Interviewer: The target is a nucleotidyltransferase: MGTAGDDTDATAGEVYANPHNTPWHREIAEGNTVLRTQVGSGLHGVTVEGTDDRDEMGVCIEPPSCVIGLDRFEQYQYRTQPEGARSGAGDLDLTIYSLRKWARLAAAGNPTVLLLLFVPPEEIVEIDWPGRELQANADLFLSRDAGIRFTGYLDAQRDRMLGLRSRRTNRPELIEKYGLDTKFAYHAVRLGIQGVELLSTGRITLPMAEPSRTWLRDLRVGKVDKQTVLDTIGDLRDQLVTLTDAADLPRRPDQHRINDWLVSVYTRWWNSAAR

The starting design is a 75-residue minibinder: MSEAEREILEAAEQFRKKYPRYPMLGFLLLQLAGDDEEAMRVIAELARRYASSDEDPNELIVEVARFLRRKRRRR

Co-folded model of the target and the binder:
Amino acid sequence: MGTAGDDTDATAGEVYANPHNTPWHREIAEGNTVLRTQVGSGLHGVTVEGTDDRDEMGVCIEPPSCVIGLDRFEQYQYRTQPEGARSGAGDLDLTIYSLRKWARLAAAGNPTVLLLLFVPPEEIVEIDWPGRELQANADLFLSRDAGIRFTGYLDAQRDRMLGLRSRRTNRPELIEKYGLDTKFAYHAVRLGIQGVELLSTGRITLPMAEPSRTWLRDLRVGKVDKQTVLDTIGDLRDQLVTLTDAADLPRRPDQHRINDWLVSVYTRWWNSAAR
Amino acid sequence: MSEAEREILEAAEQFRKKYPRYPMLGFLLLQLAGDDEEAMRVIAELARRYASSDEDPNELIVEVARFLRRKRRRR
């Protein structure tokens, strides 16, 4: 789950060269990171002892050659384990997006990248003034389109927890033991709670508050019966759909305001780096 | 536990009994109230109203969301 800002790592378990993990990508990302944070279960406060990896996400401001020029930099990806291998305890998964790419995904309502806007100082690994501006201007990226994306992500997780998607994503041992894949069930419920909060308040509380945190941990370890999980997901989905229609947010983000901010922050960063 | 927090939890238990298809409504209300005393008080009052009425529980979240967005705009 530390791969690029959608969970569609299509790697079939074989090790492949990662085109986003070259010395050039690392140099750009590490030299220009403006916000880098923990994400994943550690950020949400729902880790299960001995099983979780560390996931990190960041944003960098790529140089002019990558924006105005002909070079292509969208993201840097790094994993301590081989590409395609599952992450485990002691592993790090890191994705650092260009700010342009991050902003496009955030404006589209991507539930994963939007989390970066709300990460508390305790979970920030690295931050510079553009990262502080990004978090201070979270409203630029919020819209009712996020409701559509949260609902779709929730639906995908629900399908996966029931074994209805891809054999590659199935965990048959969990389905046999509990009647559902409790990790995907946890993600579906988490997305529902956070989507409702985002649409209602314009923010996501991280780590998650009690009693949600304890409930989600119990779910991850199989302590919540299947019917309760299904009813919970249905409830949250209904609330997401209702709020997508009724929330006091714009239908879509204002692209002109986003562009103005992006141009300003890139220009100021490039000018300060020329010093 | 504050009095408003207790009221939200009491309403949540009433919702669980009255609307078994809405098991997360109380958790959502607590999440949305956060540590904000004004929000807790308003959400507790709305929760009591919906727990004792025939109003559609889906509308409770909408009313809460409208209140929270108006509160944020006052900043």
């Amino acid at each position: 789950m530390g791969t690029a800002g959608d969970d569609t790592d299509a790697t079939a378990g074989e090790v492949y060269a990662n085109p986003h993990n070259t010395p050039w990508h690392r140099e750009i990302a590490e030299g220009n990171t403006v916000l880098r944070t923990q994400v994943g279960s550690g950020l949400h406060g729902v880790t299960v002892e001995g099983t979780d990896d560390r996931d990190e996400m960041g944003v960098c401001i790529e140089p002019p050659s990558c924006v105005i020029g002909l070079d292509r930099f969208e993201q840097y990806q790094y994993r301590t384990q081989p590409e395609g291998a599952r992450s485990g305890a002691g592993d790090l998964d890191l994705t650092i997006y260009s700010l342009r790419k991050w902003a496009r995904l955030a404006a589209a309502g991507n539930p994963t990248v939007l989390l970066l806007l709300f990460v508390p100082p305790e979970e920030i690994v690295e931050i510079d003034w553009p990262g502080r501006e990004l978090q201070a201007n979270a409203d630029l990226f919020l819209s009712r389109d996020a409701g559509i994306r949260f609902t779709g992500y929730l639906d995908a997780q629900r399908d996966r927890m029931l074994g209805l998607r891809s054999r590659r994503t199935n965990r048959p041992e969990l389905i046999e033991k509990y009647g559902l894949d409790t990790k995907f069930a946890y993600h579906a419920v988490r997305l529902g709670i956070q989507g409702v909060e985002l649409l209602s308040t314009g923010r996501i509380t991280l780590p998650m508050a009690e009693p949600s945190r304890t409930w989600l941990r119990d779910l991850r370890v199989g302590k919540v019966d299947k019917q309760t999980v299904l009813d919970t997901i249905g409830d949250l989905r209904d609330q997401l759909v209702t709020l997508t229609d009724a929330a006091d947010l714009p239908r879509r983000p204002d692209q002109h305001r986003i562009n103005d901010w992006l141009v300003s922050v890139y220009t100021r960063w490039w000018n300060s780096a020329a010093r | 536990m504050s009095e408003a927090e207790r009221e939200i939890l009491e309403a949540a238990e009433q919702f669980r009994k009255k609307y078994p298809r809405y098991p997360m409504l109380g958790f959502l209300l607590l999440q949305l109230a956060g540590d904000d005393e004004e929000a807790m008080r308003v959400i507790a009052e709305l929760a009591r109203r919906y727990a004792s009425s025939d109003e559609d529980p889906n509308e409770l979240i909408v009313e809460v969301a409208r209140f929270l967005r108006r509160k944020r705009r006052r900043r």

How does it sit?

Designer: Mainly on its second and fourth helices. From the second, M24, F27 and L28 cover a nonpolar patch that includes target I193, W215 and L236. The fourth runs past target Q239, L243 and S200 toward D248. All structures and binding effects here are computed, not measured. Each replacement is made in the working design, the best so far, and compared with it.

Interviewer: What does R69->M do, in the fourth helix?

Designer: It is predicted to be strongly beneficial, and gives the new working design. Arginine lies against target S200, T201 and D248, hydrogen-bonding to the D248 backbone. Methionine nestles among T201, G202, D248 and L249, while binder R73 takes over the backbone bond. A flexible, nonpolar chain probably suits this spot because it reaches the leucine without burying a charge.

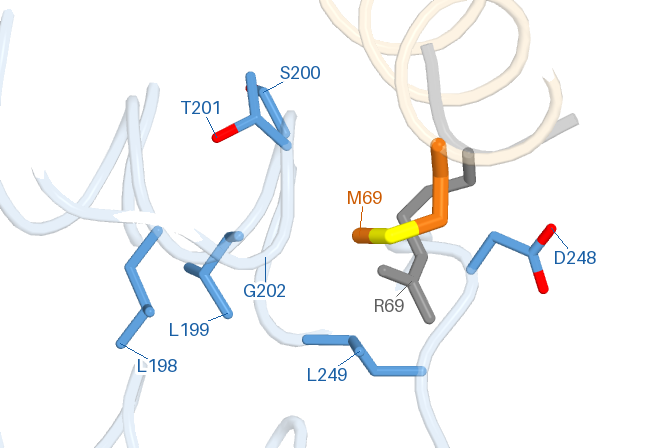
R69->M near target T201, G202, D248 and L249, with the old side chain gray, the new one orange and target residues blue. The close-ups each come from a single predicted structure, whose polar contacts are dashed; the text follows the consensus of the predictions, so the two can differ.

Interviewer: And R73->Y, a turn further along?

Designer: The calculation disfavors it, so R73 stays. Arginine has both a salt bridge and a backbone hydrogen bond with target D248, whereas tyrosine finds no lasting contact. Losing those with little in return may be the cost.

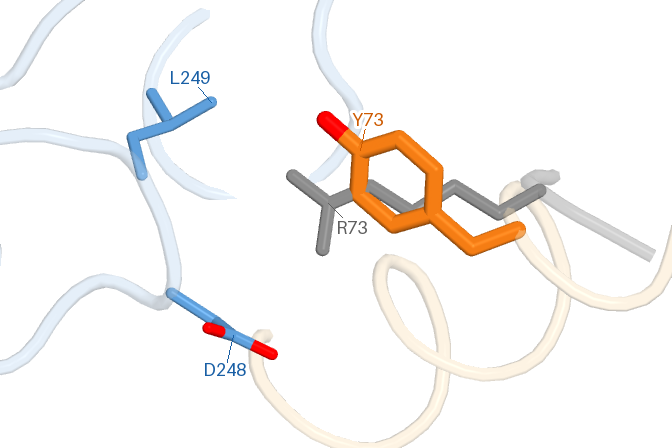
R73->Y beside target D248 and L249.

Interviewer: What about Q31->S, in the second helix?

Designer: That is predicted to be neutral and is not adopted. In the working design, glutamine hydrogen-bonds to target S212; the shorter serine only grazes P211 and S212. The bond appears dispensable.

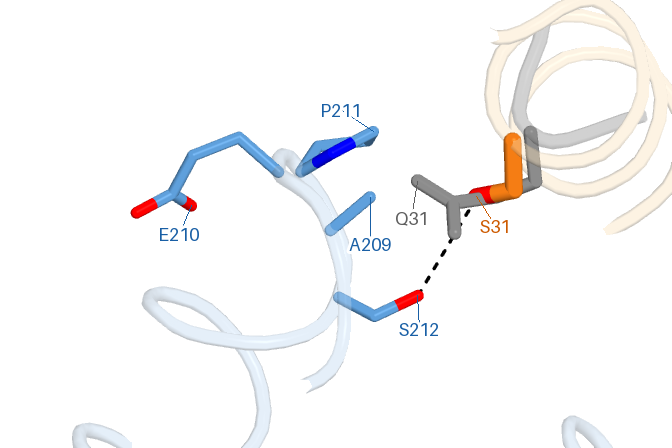
Q31->S with target A209, E210, P211 and S212.

Interviewer: How does F27->L fare?

Designer: Binding is about as likely, by the model, and F27 remains. The ring rests against target P211 and S212, and leucine touches both plus W215. An aliphatic chain seems to serve as well as an aromatic one.

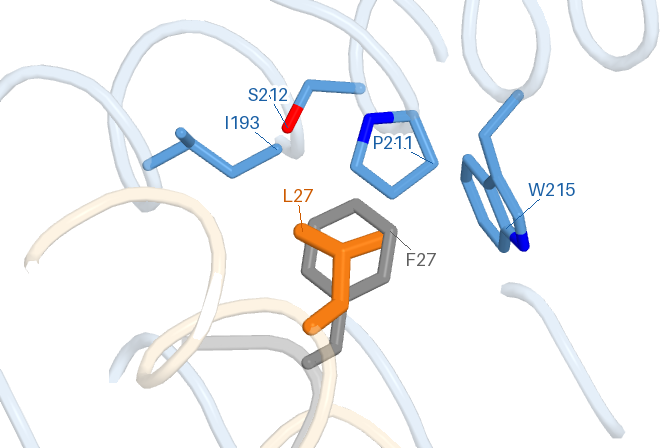
F27->L with target I193, P211, S212 and W215.

Interviewer: Back in the fourth helix, A65->L?

Designer: This design is far less likely to bind, by the model, and is dropped. Alanine sits against target S200. With leucine, the binder has no reliable predicted placement, so there are no new contacts to read. My inference is that the helix lies too close to the target here for a larger side chain.

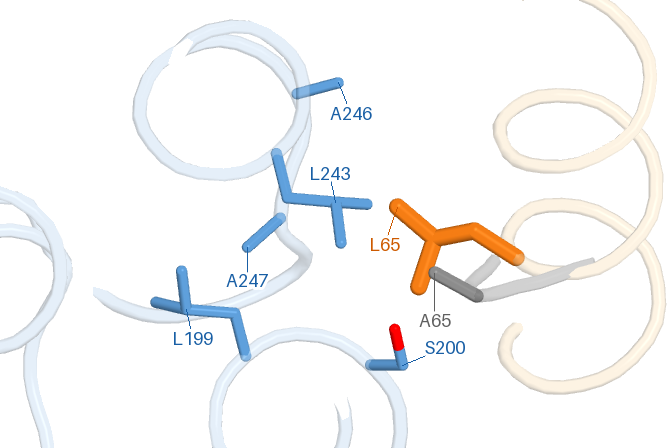
A65->L among target L199, S200, L243 and A246.

Interviewer: What happens with L68->R?

Designer: It is predicted to be deleterious, so leucine stays. Both residues touch target T201, while binder Q31 loses its bond to target S212. Since Q31->S suggests that bond matters little, the contacts offer no clear explanation. A long, charged chain may simply fit poorly here.

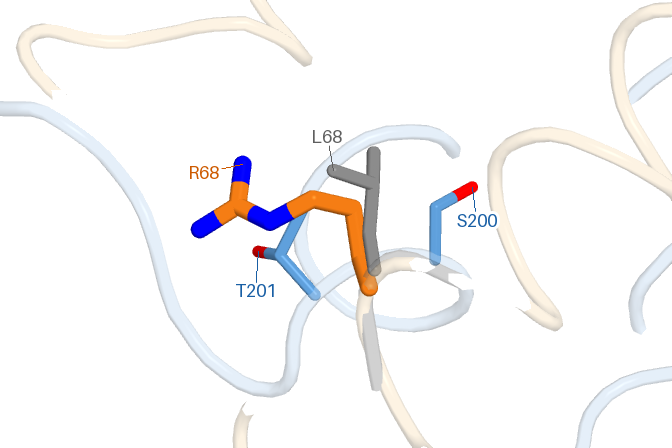
L68->R beside target S200 and T201.

Interviewer: And R21->Q, in the loop before the second helix?

Designer: The calculation has no preference, and the working design stands. Arginine forms a salt bridge with target D238, while glutamine holds no consistent contact. The bridge may be worth little because water competes for both charges.

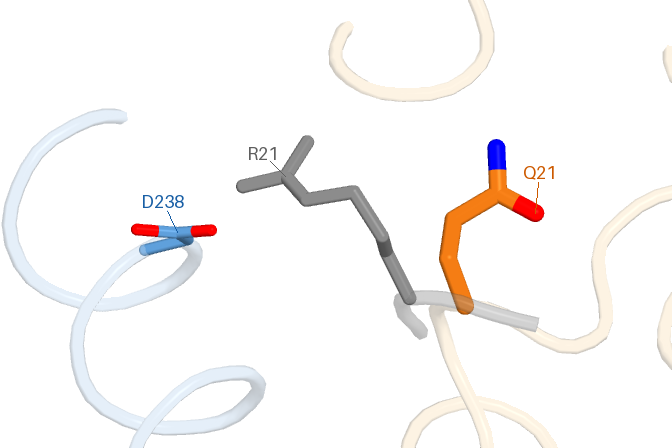
R21->Q near target D238.

Interviewer: What does N58->L do, early in the fourth helix?

Designer: The calculation favors it, and it joins M69 in the working design. Asparagine by now only brushes target Q239 and T242. Leucine settles against D238 and Q239, plausibly using the carbon portions of those polar side chains. Elsewhere, binder Y22 gains contact with D238 and binder L28 loses target V196 and L236, so the benefit may not be purely local.

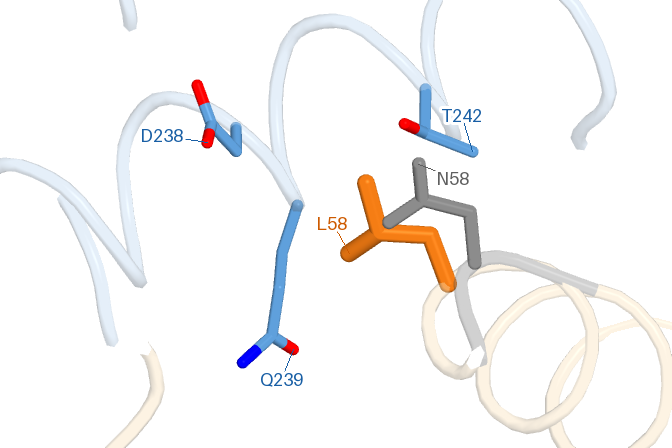
N58->L with target D238, Q239 and T242.

Interviewer: Suppose position 27 turns polar, with F27->Q?

Designer: The predicted effect is neutral, and it is not carried forward. Phenylalanine now touches target P211, S212 and W215. Glutamine keeps only P211, but binder M24 shifts toward W215, perhaps compensating. With the leucine result, this suggests a tolerant position.

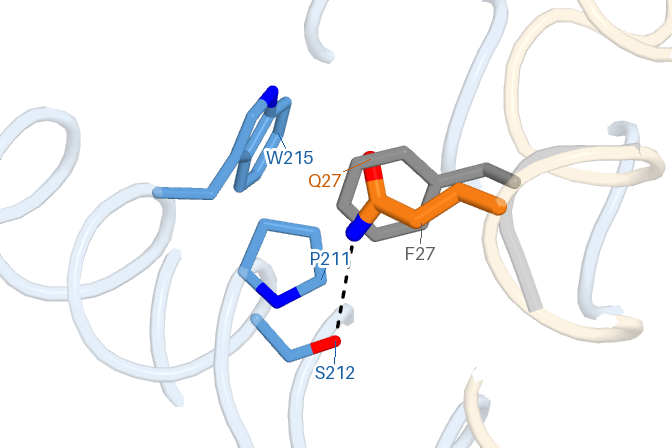
F27->Q with target P211, S212 and W215.

Interviewer: How about R73->F?

Designer: It is neither favored nor disfavored, so arginine is retained. Phenylalanine gives up the bonds to target D248 but leans against target D139. That new contact, which tyrosine lacks, might offset the loss, though the two are tested in different working designs. The salt bridge does not look essential.

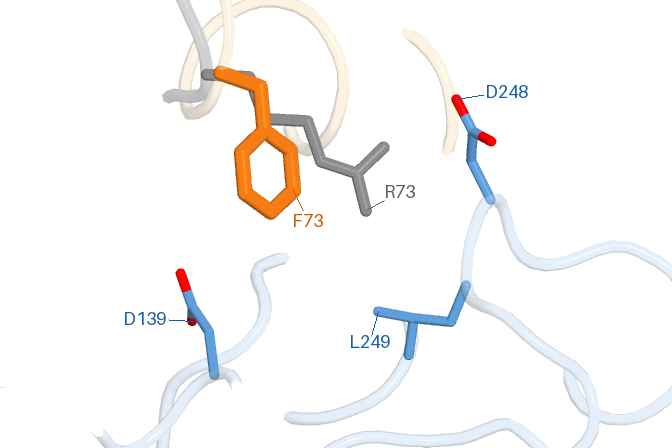
R73->F with target D139, D248 and L249.

Interviewer: And L68->V?

Designer: By the model, binding is no more or less likely, and L68 stays. Valine touches target T201 just as leucine does. A smaller nonpolar residue seems sufficient where arginine is disfavored.

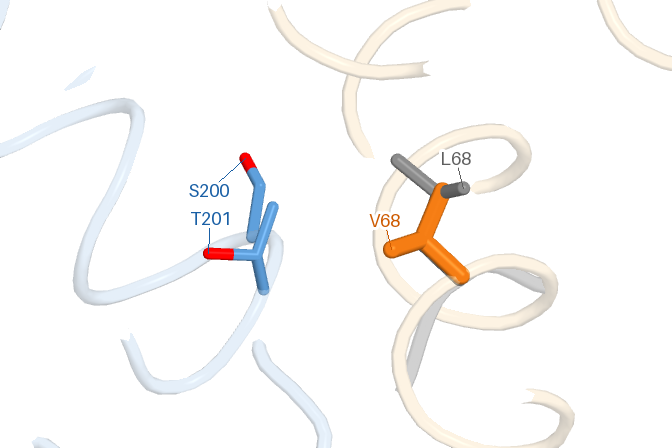
L68->V beside target S200 and T201.

Interviewer: What comes of L28->M, in the second helix?

Designer: It is predicted to be neutral and is left out. Leucine touches target I193, and methionine extends to V196 and L236 as well. However, binder M24 loses I193 and binder Y22 loses its hydrogen bond to target D238. The contacts seem redistributed without a net gain.

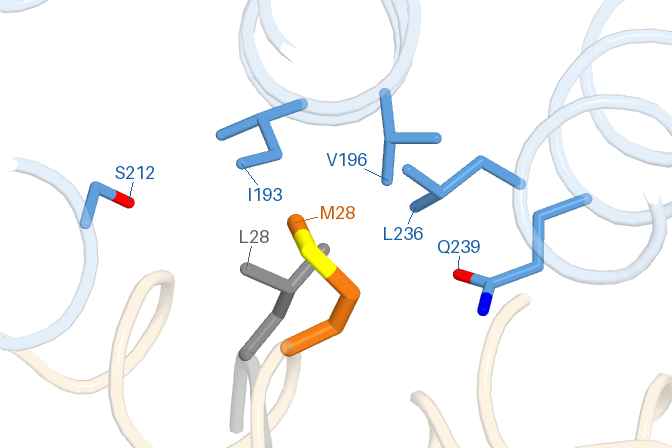
L28->M with target I193, V196 and L236.

Interviewer: What about R72->S, near the end of the fourth helix?

Designer: The calculation is indifferent, so R72 remains. Arginine hydrogen-bonds to the backbone of target T201 and lies against R203; serine hardly reaches T201. Losing that bond may be balanced by removing a positive charge from beside another.

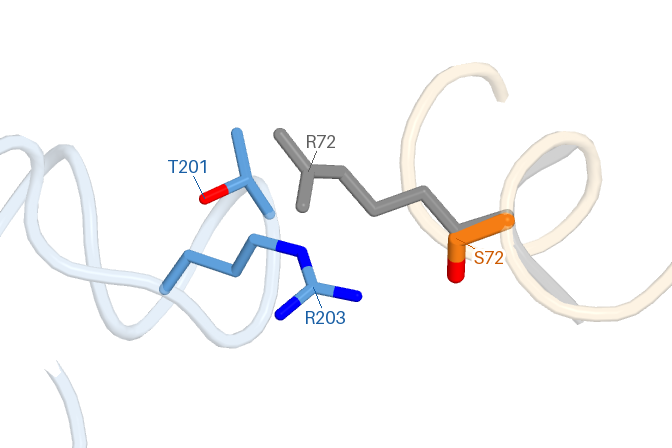
R72->S near target T201 and R203.

Interviewer: Returning to the loop, R21->V?

Designer: Its predicted effect is neutral, and the working design is unchanged. Valine forfeits the salt bridge to target D238 and only skims D231 and D235. As with glutamine, the bridge seems to add little.

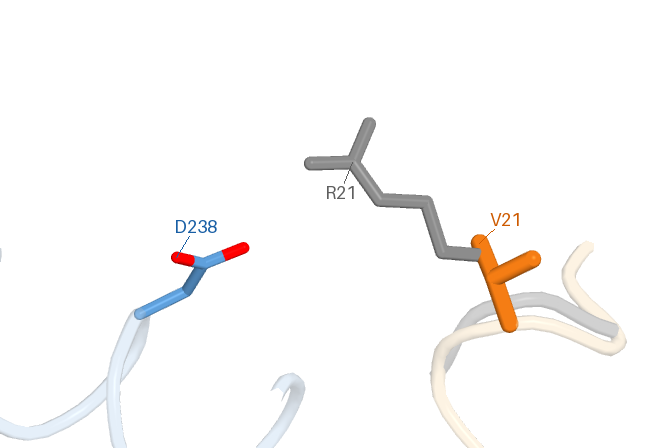
R21->V near target D238.

Interviewer: And its neighbor, Y22->M?

Designer: The model finds binding about equally likely, so tyrosine is kept. It lies against target D235 and D238 and hydrogen-bonds to the latter. Methionine retains only the D235 contact, which apparently suffices.

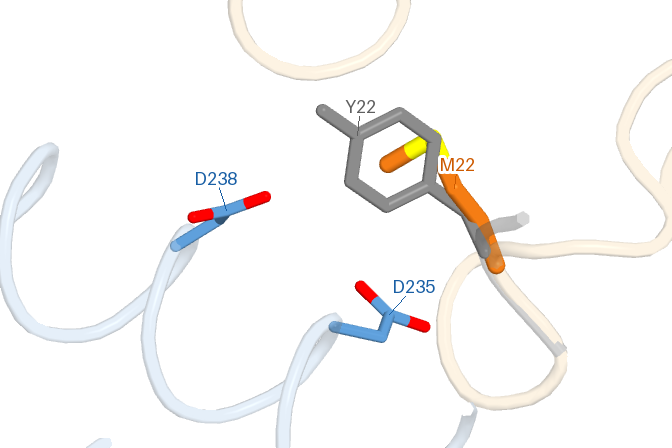
Y22->M with target D235 and D238.

Interviewer: Which design is best overall?

Designer: The one carrying N58->L/R69->M, which has a confidently modelled interface and is predicted to be far more likely to bind than the start. Its sequence is: MSEAEREILEAAEQFRKKYPRYPMLGFLLLQLAGDDEEAMRVIAELARRYASSDEDPLELIVEVARFLMRKRRRR

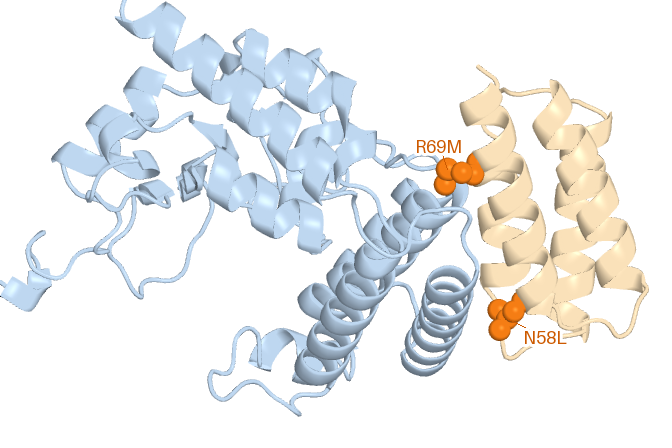
The final complex, with the target pale blue, the binder pale orange and the side chains of N58->L/R69->M as orange spheres.

Interviewer: So what does this target want from a binder?

Designer: The predictions favor nonpolar side chains at two places on the fourth helix: methionine at 69, against target T201, G202 and L249, and leucine at 58, against D238 and Q239. Between them, they favor keeping the small alanine at 65, facing target S200. Position 68 accepts leucine or valine.

Binder I61 and V62 touch target L243 and A246, M24 covers I193 and L236, and the backbone of residues 24 and 25 hydrogen-bonds to D235. These help carry the modelled interface, but their side-chain preferences are untested. Position 28 takes leucine or methionine, while 21, 22, 27, 31 and 72 tolerate the replacements tried, even when polar bonds are lost. At 73, arginine and phenylalanine do about equally well. The predictions advise against tyrosine at 73, arginine at 68 and, above all, the bulk of leucine at 65.